# A nanobody against a GST N-terminal domain, step by step

The target was a GST N-terminal domain-containing protein from acalyptrate flies, possibly a single domain of it: MSAPILYYDDRSPPVRSCLMLIKMLNINVELRFVDLFKGAQFDKDFLALNPQHSVPTLVHNELLLTDSHVILIHLAEHFDEAGKWWPKEYADRMKVFNRLFFECSFLFRRDSDLMVLSRRVNCKL

The starting binder was a 126-residue nanobody (VHH): DVQLVESGGGLVQAGGSLRVSCAASGRTSSINDMGWFRQAPGKEREFVAAINVRLDISYYADSVKGRFTISRDSAKNTVYLQMNSLKPEDTAVYYCAAGLRSSSYSITEASKYLYWGQGTQVTVSS

In silico complex, binder last:
């Protein structure tokens, strides 16, 4: 029931994908800035939350999500009421999964696929 | 070193609309968030709406959602609050606020905001 909390640094391409979806769906998300250039990801409180010290990190309904693709799916599943970005039909939804994980594995252009960047060195699982 | 000036307040009948503005001047390049809070007589200041000016992400209190719209004009360093379907309970002094980045506070919390304007009165008559 509570608003999701996104720990972010918008200089990170995977974070920008999450931010884009948040804007498109007008999701009420609490944003917490983690300054990667100043090493804020290593602060004691953030390491206690996410030992992998990575952004994006999402906290929602007791879930901790540390992978941008999982975060995108979670946000779409909970906030895309019209099903514009996350299909409600099972087969169509599996096609979206197939595309997301294929792009993670092979680095595709981001222009057409929720900002999964073709320049991705930050595709982590 | 950031100054905020509100304008556009006034008297309006219930069901009417009003637009208030907040112009920021000074060292505005460091501003991350701009928001509106309001305070009715005898009540605590409460959050109304805010925008992350770097990301263009907007937030609203439940009591105003669907009726109020926050927007900005980046060329003028100005934030607007369009208030539609006004109710007598919207009567308050409306304060503009601006804040820097912070990991400690939500954009809906007054503590996130370092700079405050003088306020503009909005009165909604029944």
């Amino acid at each position: 029931m509570s608003a999701p909390i996104l720990y972010y640094d918008d200089r990170s391409p995977p974070v920008r994908s999450c931010l884009m979806l948040i804007k498109m769906l007008n999701i009420n998300v609490e944003l917490r800035f983690v300054d990667l250039f100043k090493g804020a990801q290593f602060d004691k409180d953030f390491l206690a939350l996410n030992p992998q010290h990575s952004v994006p990190t999402l906290v929602h309904n007791e879930l901790l999500l540390t992978d941008s693709h999982v975060i995108l799916i979670h946000l779409a599943e909970h906030f895309d009421e019209a099903g514009k970005w996350w299909p409600k039909e099972y087969a169509d939804r599996m096609k979206v999964f197939n595309r997301l994980f294929f792009e993670c594995s092979f680095l595709f252009r981001r222009d057409s696929d929720l900002m999964v960047l073709s320049r991705r060195v930050n595709c982590k699982l | 070193d950031v100054q905020l000036v509100e304008s556009g307040g006034g008297l309006v009948q219930a069901g009417g609309s009003l637009r208030v503005s907040c112009a920021a001047s000074g060292r505005t390049s460091s501003i991350n968030d701009m928001g509106w809070f309001r305070q009715a007589p005898g009540k605590e200041r409460e959050f109304v709406a805010a925008i992350n000016v770097r990301l263009d992400i907007s937030y609203y209190a439940d009591s105003v959602k669907g009726r109020f719209t926050i927007s900005r004009d980046s060329a003028k360093n100005t934030v607007y609050l369009q208030m539609n379907s006004l109710k007598p309970e919207d009567t308050a002094v409306y304060y503009c606020a601006a804040g820097l980045r912070s990991s400690s506070y939500s954009i809906t919390e007054a503590s996130k905001y370092l700079y405050w304007g003088q306020g503009t009165q909005v009165t909604v008559s029944s």

Residues are numbered sequentially along each chain, not by an antibody scheme. Nothing was measured: every structure and outcome here is a computer prediction.

The target site spanned strand residues Tyr8 and Glu30 to Phe33, loop residues including Asp10, Asn28 and Val29, and helical residues Leu19, Ile22 and Lys23. The binder approached with two loops, CDR2 (including Leu55, Ile57 and Tyr59) and CDR3 (including Arg101 and Ser106). Each step altered the reference, meaning the best design so far. Substituted residues always belong to the binder.

## Step 1: Leu55 to Phe, Ser102 to Asp

Upon these substitutions, the complex was predicted to form less readily. Leu55 had packed against target Tyr8, Asp10 and Leu19, with its backbone hydrogen-bonded to Lys23, while Ser102 grazed Phe33. The variant had no reliable placement. Phenylalanine may have been too bulky, but the aspartate could also have been responsible.

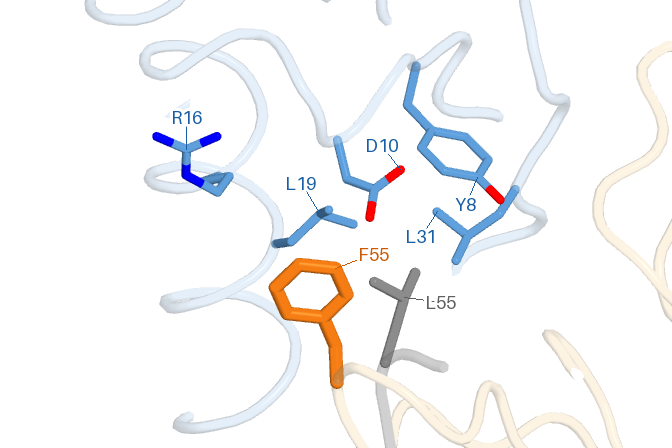
Leu55 to Phe near target Tyr8, Asp10 and Leu19, with the old side chain gray, the new one orange and target residues blue. The close-ups each come from a single predicted structure, whose polar contacts are dashed; the description keeps to bonds found in a majority of the models.

## Step 2: Leu55 to Arg, Ile57 to Leu

For this variant, predicted affinity declined, and no dependable binding geometry emerged. Ile57 had rested against target Lys23. Arginine at 55 may have been too long and polar for the space beside target Leu19, although neither change was tested alone.

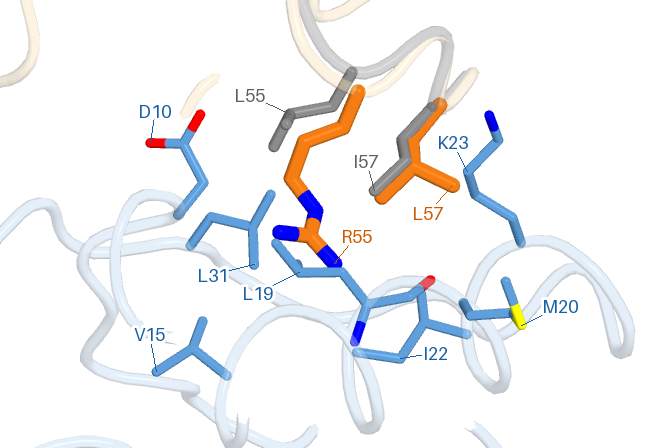
Leu55 to Arg and Ile57 to Leu, overlaid on the earlier pose near target Asp10, Leu19 and Lys23.

## Step 3: Leu55 to Phe, Tyr59 to Glu

With this pair, modelled binding got worse, and the binder's position was uncertain. Tyr59 had packed on target Val29 and hydrogen-bonded to its backbone. Glutamate would bring negative charge near target Glu30, while the recurring Phe55 remained a suspect.

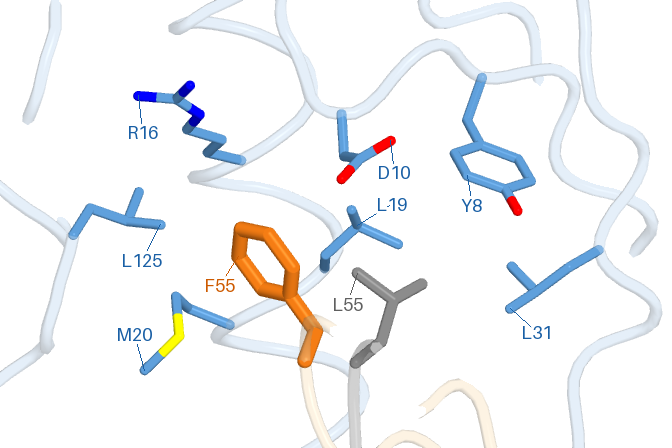
Leu55 to Phe among target Tyr8, Asp10, Arg16, Leu19 and Leu31.

## Step 4: Arg101 to Tyr, Ser102 to Tyr

These substitutions compromised predicted affinity and left no convincing complex. Arg101 had formed a salt bridge, a pairing of opposite charges, with target Asp10 and lain against Phe33. Tyrosine cannot supply that charge, a plausible cost alongside the added bulk at 102.

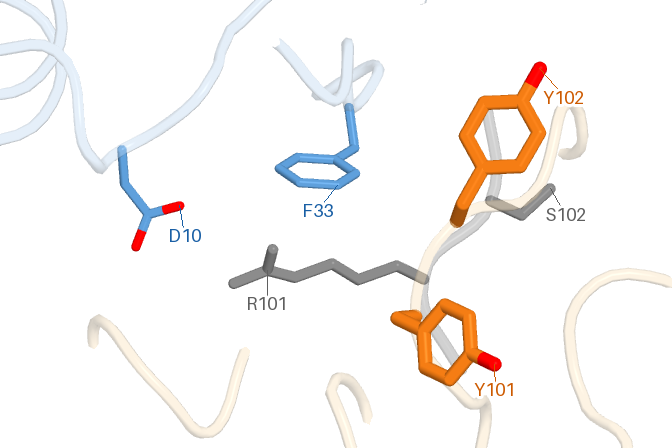
Arg101 to Tyr and Ser102 to Tyr, overlaid on the earlier pose beside target Asp10 and Phe33.

## Step 5: Ser58 to Thr, Tyr59 to Arg

The computed effect on binding was about neutral. Arg59 traded tyrosine's contacts with target Val29 for packing on Asn28 and a salt bridge to Glu30. Thr58 brushed target Asn26 to Asn28, where serine had made no lasting contact, and binder Ile57 gained packing on Leu19 and Leu31. Gains and losses apparently balanced, and the starting design remained the reference.

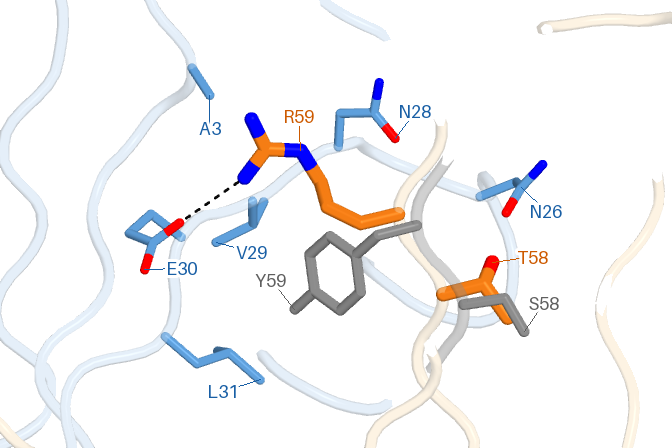
Ser58 to Thr and Tyr59 to Arg near target Asn26, Asn28, Val29 and Glu30.

## Step 6: Leu55 to Glu, Arg101 to Asn

Upon these changes, the modelled complex formed less readily and had no trustworthy arrangement. Both original residues had contacted target Asp10. Glutamate could repel it, and asparagine could not keep the salt bridge, so either might explain the decline.

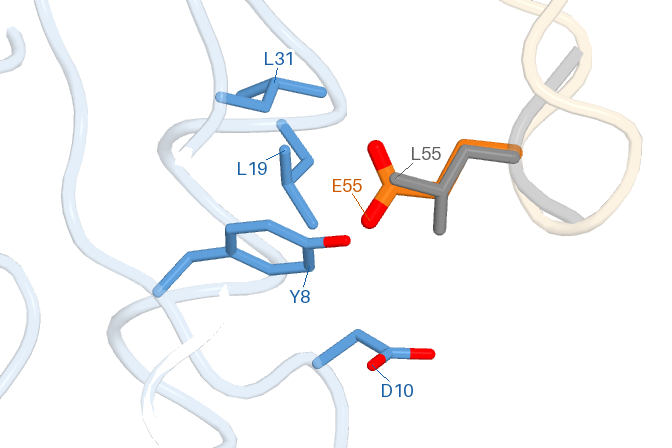
Leu55 to Glu, overlaid on the earlier pose near target Tyr8, Asp10, Leu19 and Leu31.

## Step 7: Arg101 to Tyr, Ser103 to Leu

For this variant, expected affinity fell, again without a credible placement. Ser103 had only skimmed target Arg32 and Phe33. Every replacement of Arg101 had now accompanied a decline, suggesting that its charge mattered, though a second substitution was always present.

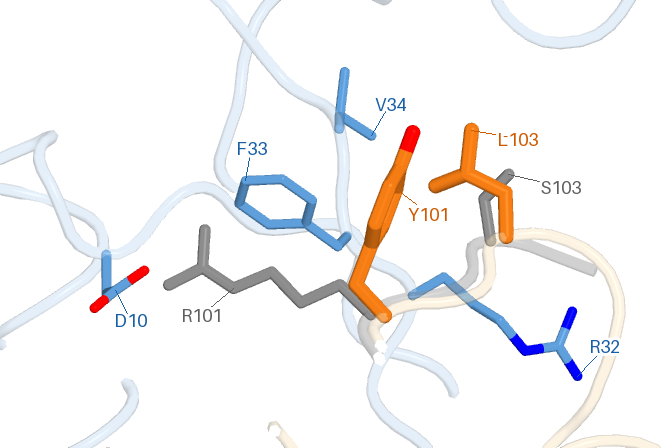
Arg101 to Tyr and Ser103 to Leu, overlaid on the earlier pose near target Asp10, Arg32 and Phe33.

## Step 8: Leu55 to Val, Tyr105 to Arg

Here, predicted binding got better. Val55 kept the packing on target Asp10 and Leu19 and the backbone bond to Lys23. It no longer packed on Tyr8, which gained a hydrogen bond from binder Asn52, perhaps because the smaller side chain left room. Position 105 went from grazing target Arg32 to grazing Glu30, a potentially favorable neighbor for arginine. Credit could not be divided, and both substitutions entered the reference.

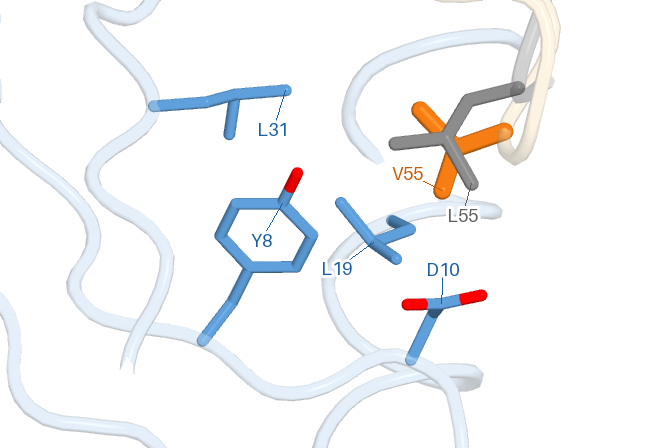
Leu55 to Val beside target Tyr8, Asp10, Leu19 and Leu31.

## Step 9: Tyr59 to Trp, Ser103 to Ile

This pair weakened computed affinity, and the binder found no well-defined position. Tryptophan lacks the hydroxyl that presumably bonded Tyr59 to the backbone of target Val29. Isoleucine also put a greasy group where Ser103 had lightly touched Arg32 and Phe33, so the cause stayed unresolved.

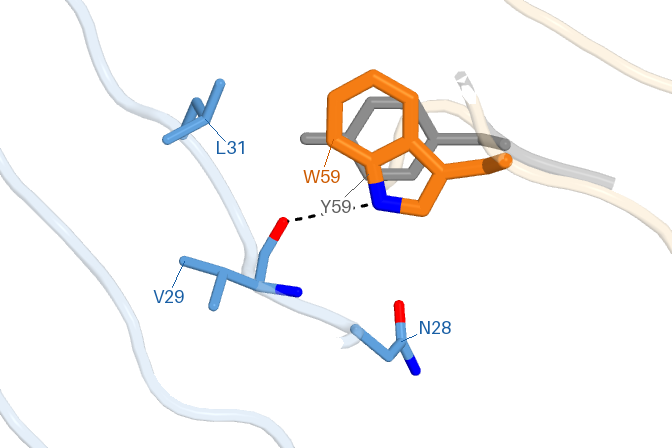
Tyr59 to Trp near target Asn28, Val29 and Leu31.

## Step 10: Ser102 to Gly, Ser103 to Asn

The predicted effect was roughly neutral, and the reference stood. Position 102 had no persistent target contact before or after, and Asn103 lost serine's faint contacts with target Arg32 and Phe33. Those contacts seemed to contribute little.

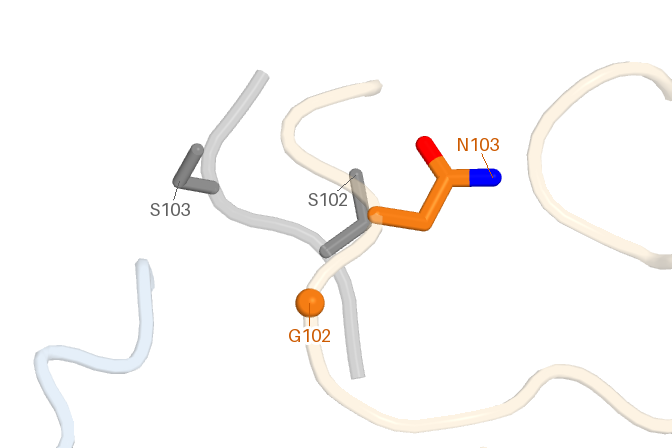
Ser102 to Gly and Ser103 to Asn, with the old binder overlaid on the new pose and no target residue close enough to draw.

## Step 11: Asn32 to Glu, Leu114 to Asn

Upon these substitutions, the complex was predicted to form more readily. In CDR1, Asn32 had just reached target Tyr8, whereas the longer Glu32 hydrogen-bonded to it. Binder Arg101 also gained a bond to Tyr8. Position 114 stayed clear of the target, making Glu32 the likelier, though unproven, contributor. Both were carried forward.

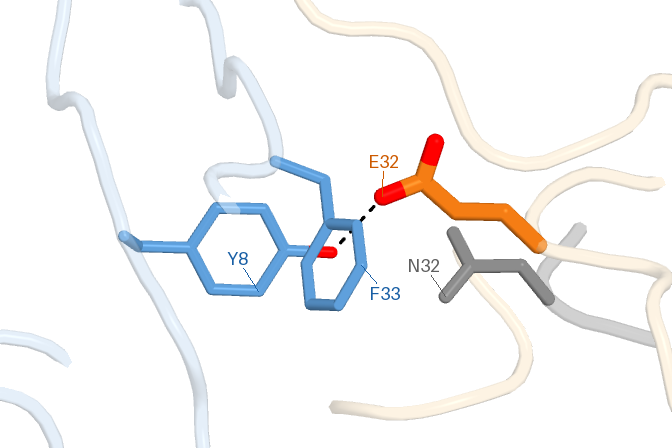
Asn32 to Glu near target Tyr8 and Phe33.

## Step 12: Ser102 to Asn, Ser103 to Ile

For this variant, modelled affinity declined. In the current reference, Ser102 made a backbone-to-backbone hydrogen bond with target Phe33. Asn102 merely brushed that residue, and Ile103 lost serine's light contacts. Binder Glu32 and Arg101 lost their bonds to Tyr8, and the Arg101 salt bridge to Asp10 broke. Binder Arg54 gained packing on Tyr8 and Asp10 and a salt bridge to Asp9, apparently without compensating.

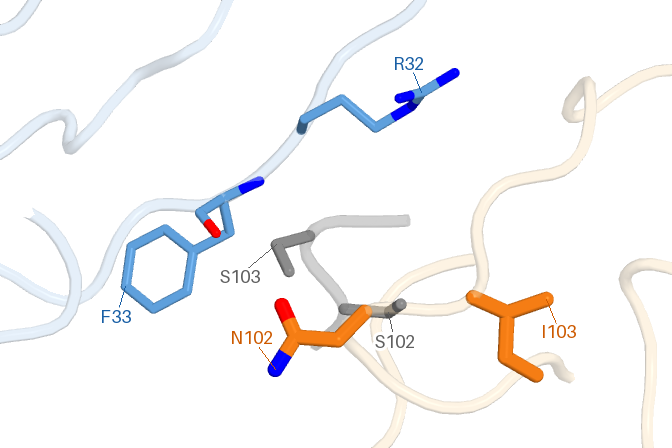
Ser102 to Asn and Ser103 to Ile near target Arg32 and Phe33.

## Step 13: Ser111 to Lys

With this substitution, predicted binding stayed about where it was. Neither side chain at this CDR3 position held a contact with the target, so the added charge presumably had no partner. The reference was unchanged.

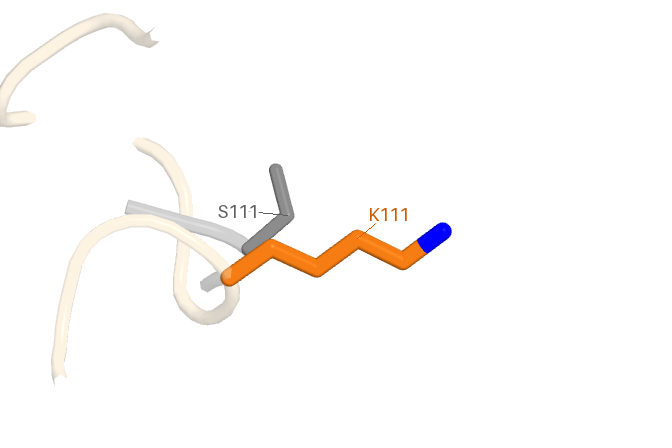
Ser111 to Lys, with no target residue close enough to draw.

## Step 14: Val55 to Thr, Tyr59 to Val

These substitutions severely compromised predicted affinity. Thr55 kept its contacts with target Leu19 and Lys23 but left Asp10 for Tyr8 and Leu31. Val59 packed on Asn28 and lost tyrosine's hold on Val29. Binder Arg101 lost its bonds to Tyr8 and Asp10, while binder Arg54 paired with Asp10 but approached the like-charged target Arg11. A polar hydroxyl at 55, a short side chain at 59, or both may have shifted the interface.

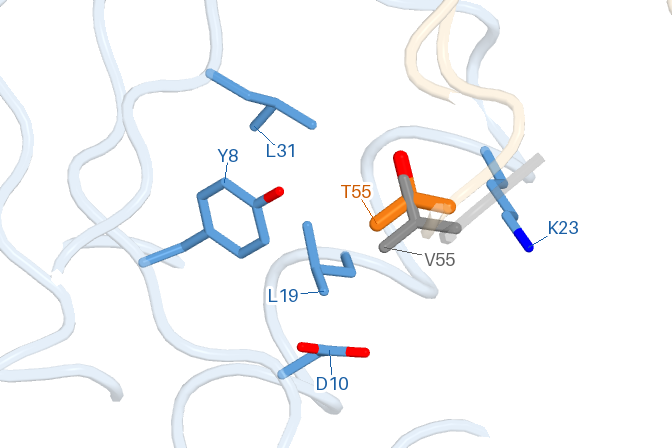
Val55 to Thr among target Tyr8, Asp10, Leu19, Lys23 and Leu31.

## Step 15: Ile107 to Leu

The computed effect was favorable, and this time attributable to one substitution. In CDR3, Ile107 had scarcely touched target Glu30, but Leu107 packed against it and hydrogen-bonded to it through the binder backbone. Leucine branches farther from the backbone, which may have allowed a closer approach. Binder Ile57 gained packing on target Leu19, Ile22 and Leu31, while Tyr59 lost its bond to Val29. This became the reference.

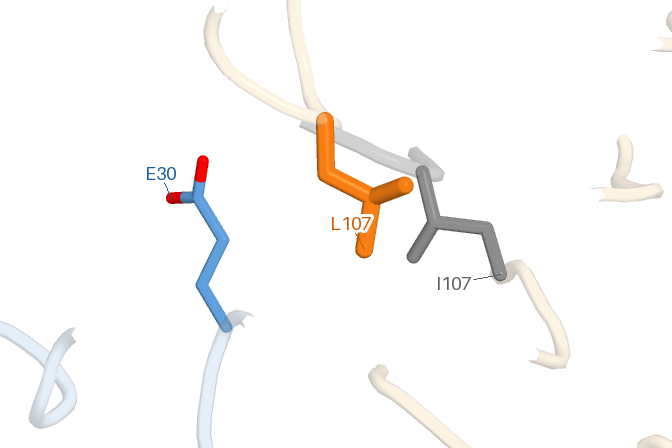
Ile107 to Leu beside target Glu30.

## Step 16: Glu32 to Asp, Ser106 to Asp

Upon these changes, the modelled complex formed about as readily. The shorter Asp32 lost target Tyr8, as did the bonds from binder Asn52 and Arg101. Asp106 replaced serine's hydrogen bond to Glu30 with a like-charge encounter. Binder Arg54 gained packing on Tyr8 and a salt bridge to Asp10, but the contacts did not fully explain why so little changed. Neither substitution was kept.

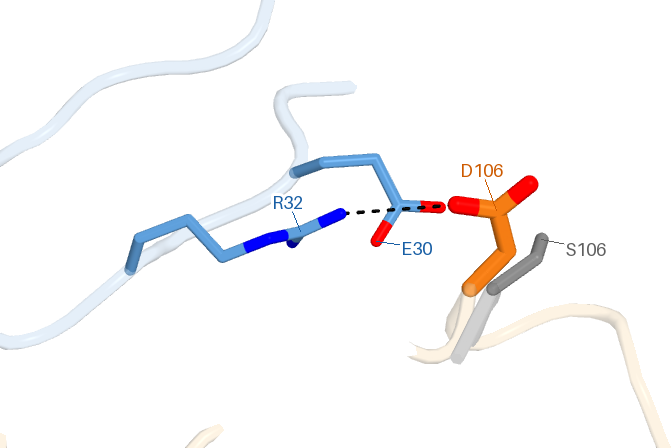
Ser106 to Asp near target Glu30 and Arg32, with the old binder overlaid on the new pose.

## The resulting design

The best design came from step 15 and carried Glu32, Val55, Arg105, Leu107 and Asn114: DVQLVESGGGLVQAGGSLRVSCAASGRTSSIEDMGWFRQAPGKEREFVAAINVRVDISYYADSVKGRFTISRDSAKNTVYLQMNSLKPEDTAVYYCAAGLRSSSRSLTEASKYNYWGQGTQVTVSS

Its predicted binding was far better than that of the starting design, although confidence in the interface was only moderate.

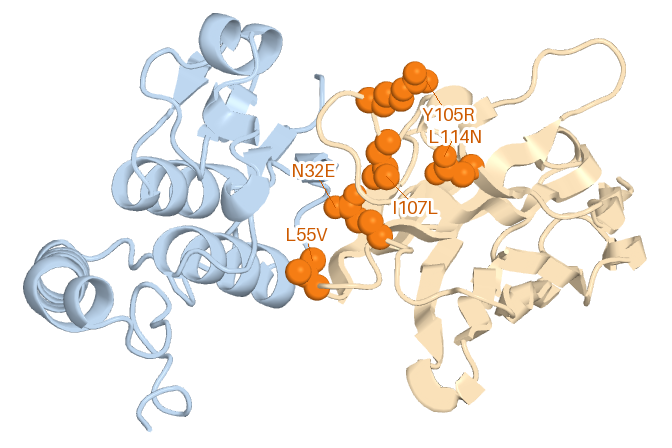
The final complex, with the target pale blue, the binder pale orange and side chains differing from the start as orange spheres.

## What this target wants from a binder

The predictions favored hydrogen-bonding partners around target Tyr8, supplied by binder Glu32, Asn52 and Arg101, with Arg101 also pairing with Asp10 and lying on Phe33. They favored compact aliphatic residues at 55 and 57: valine beside target Asp10, and isoleucine against Leu19, Ile22, Lys23 and Leu31.

Along target Asn28 to Glu30, binder position 59 appeared to need reach, with tyrosine retained and arginine tolerated. Framework residues Tyr60 and Lys65 added contacts with target Asn28, while binder Ser106 and Leu107 held Glu30.

The models argued against replacing Arg101, against aromatic, charged or polar side chains at 55, against Glu, Trp or Val at 59, and against large hydrophobic residues at 103. These warnings all came from paired substitutions, so each remains an inference.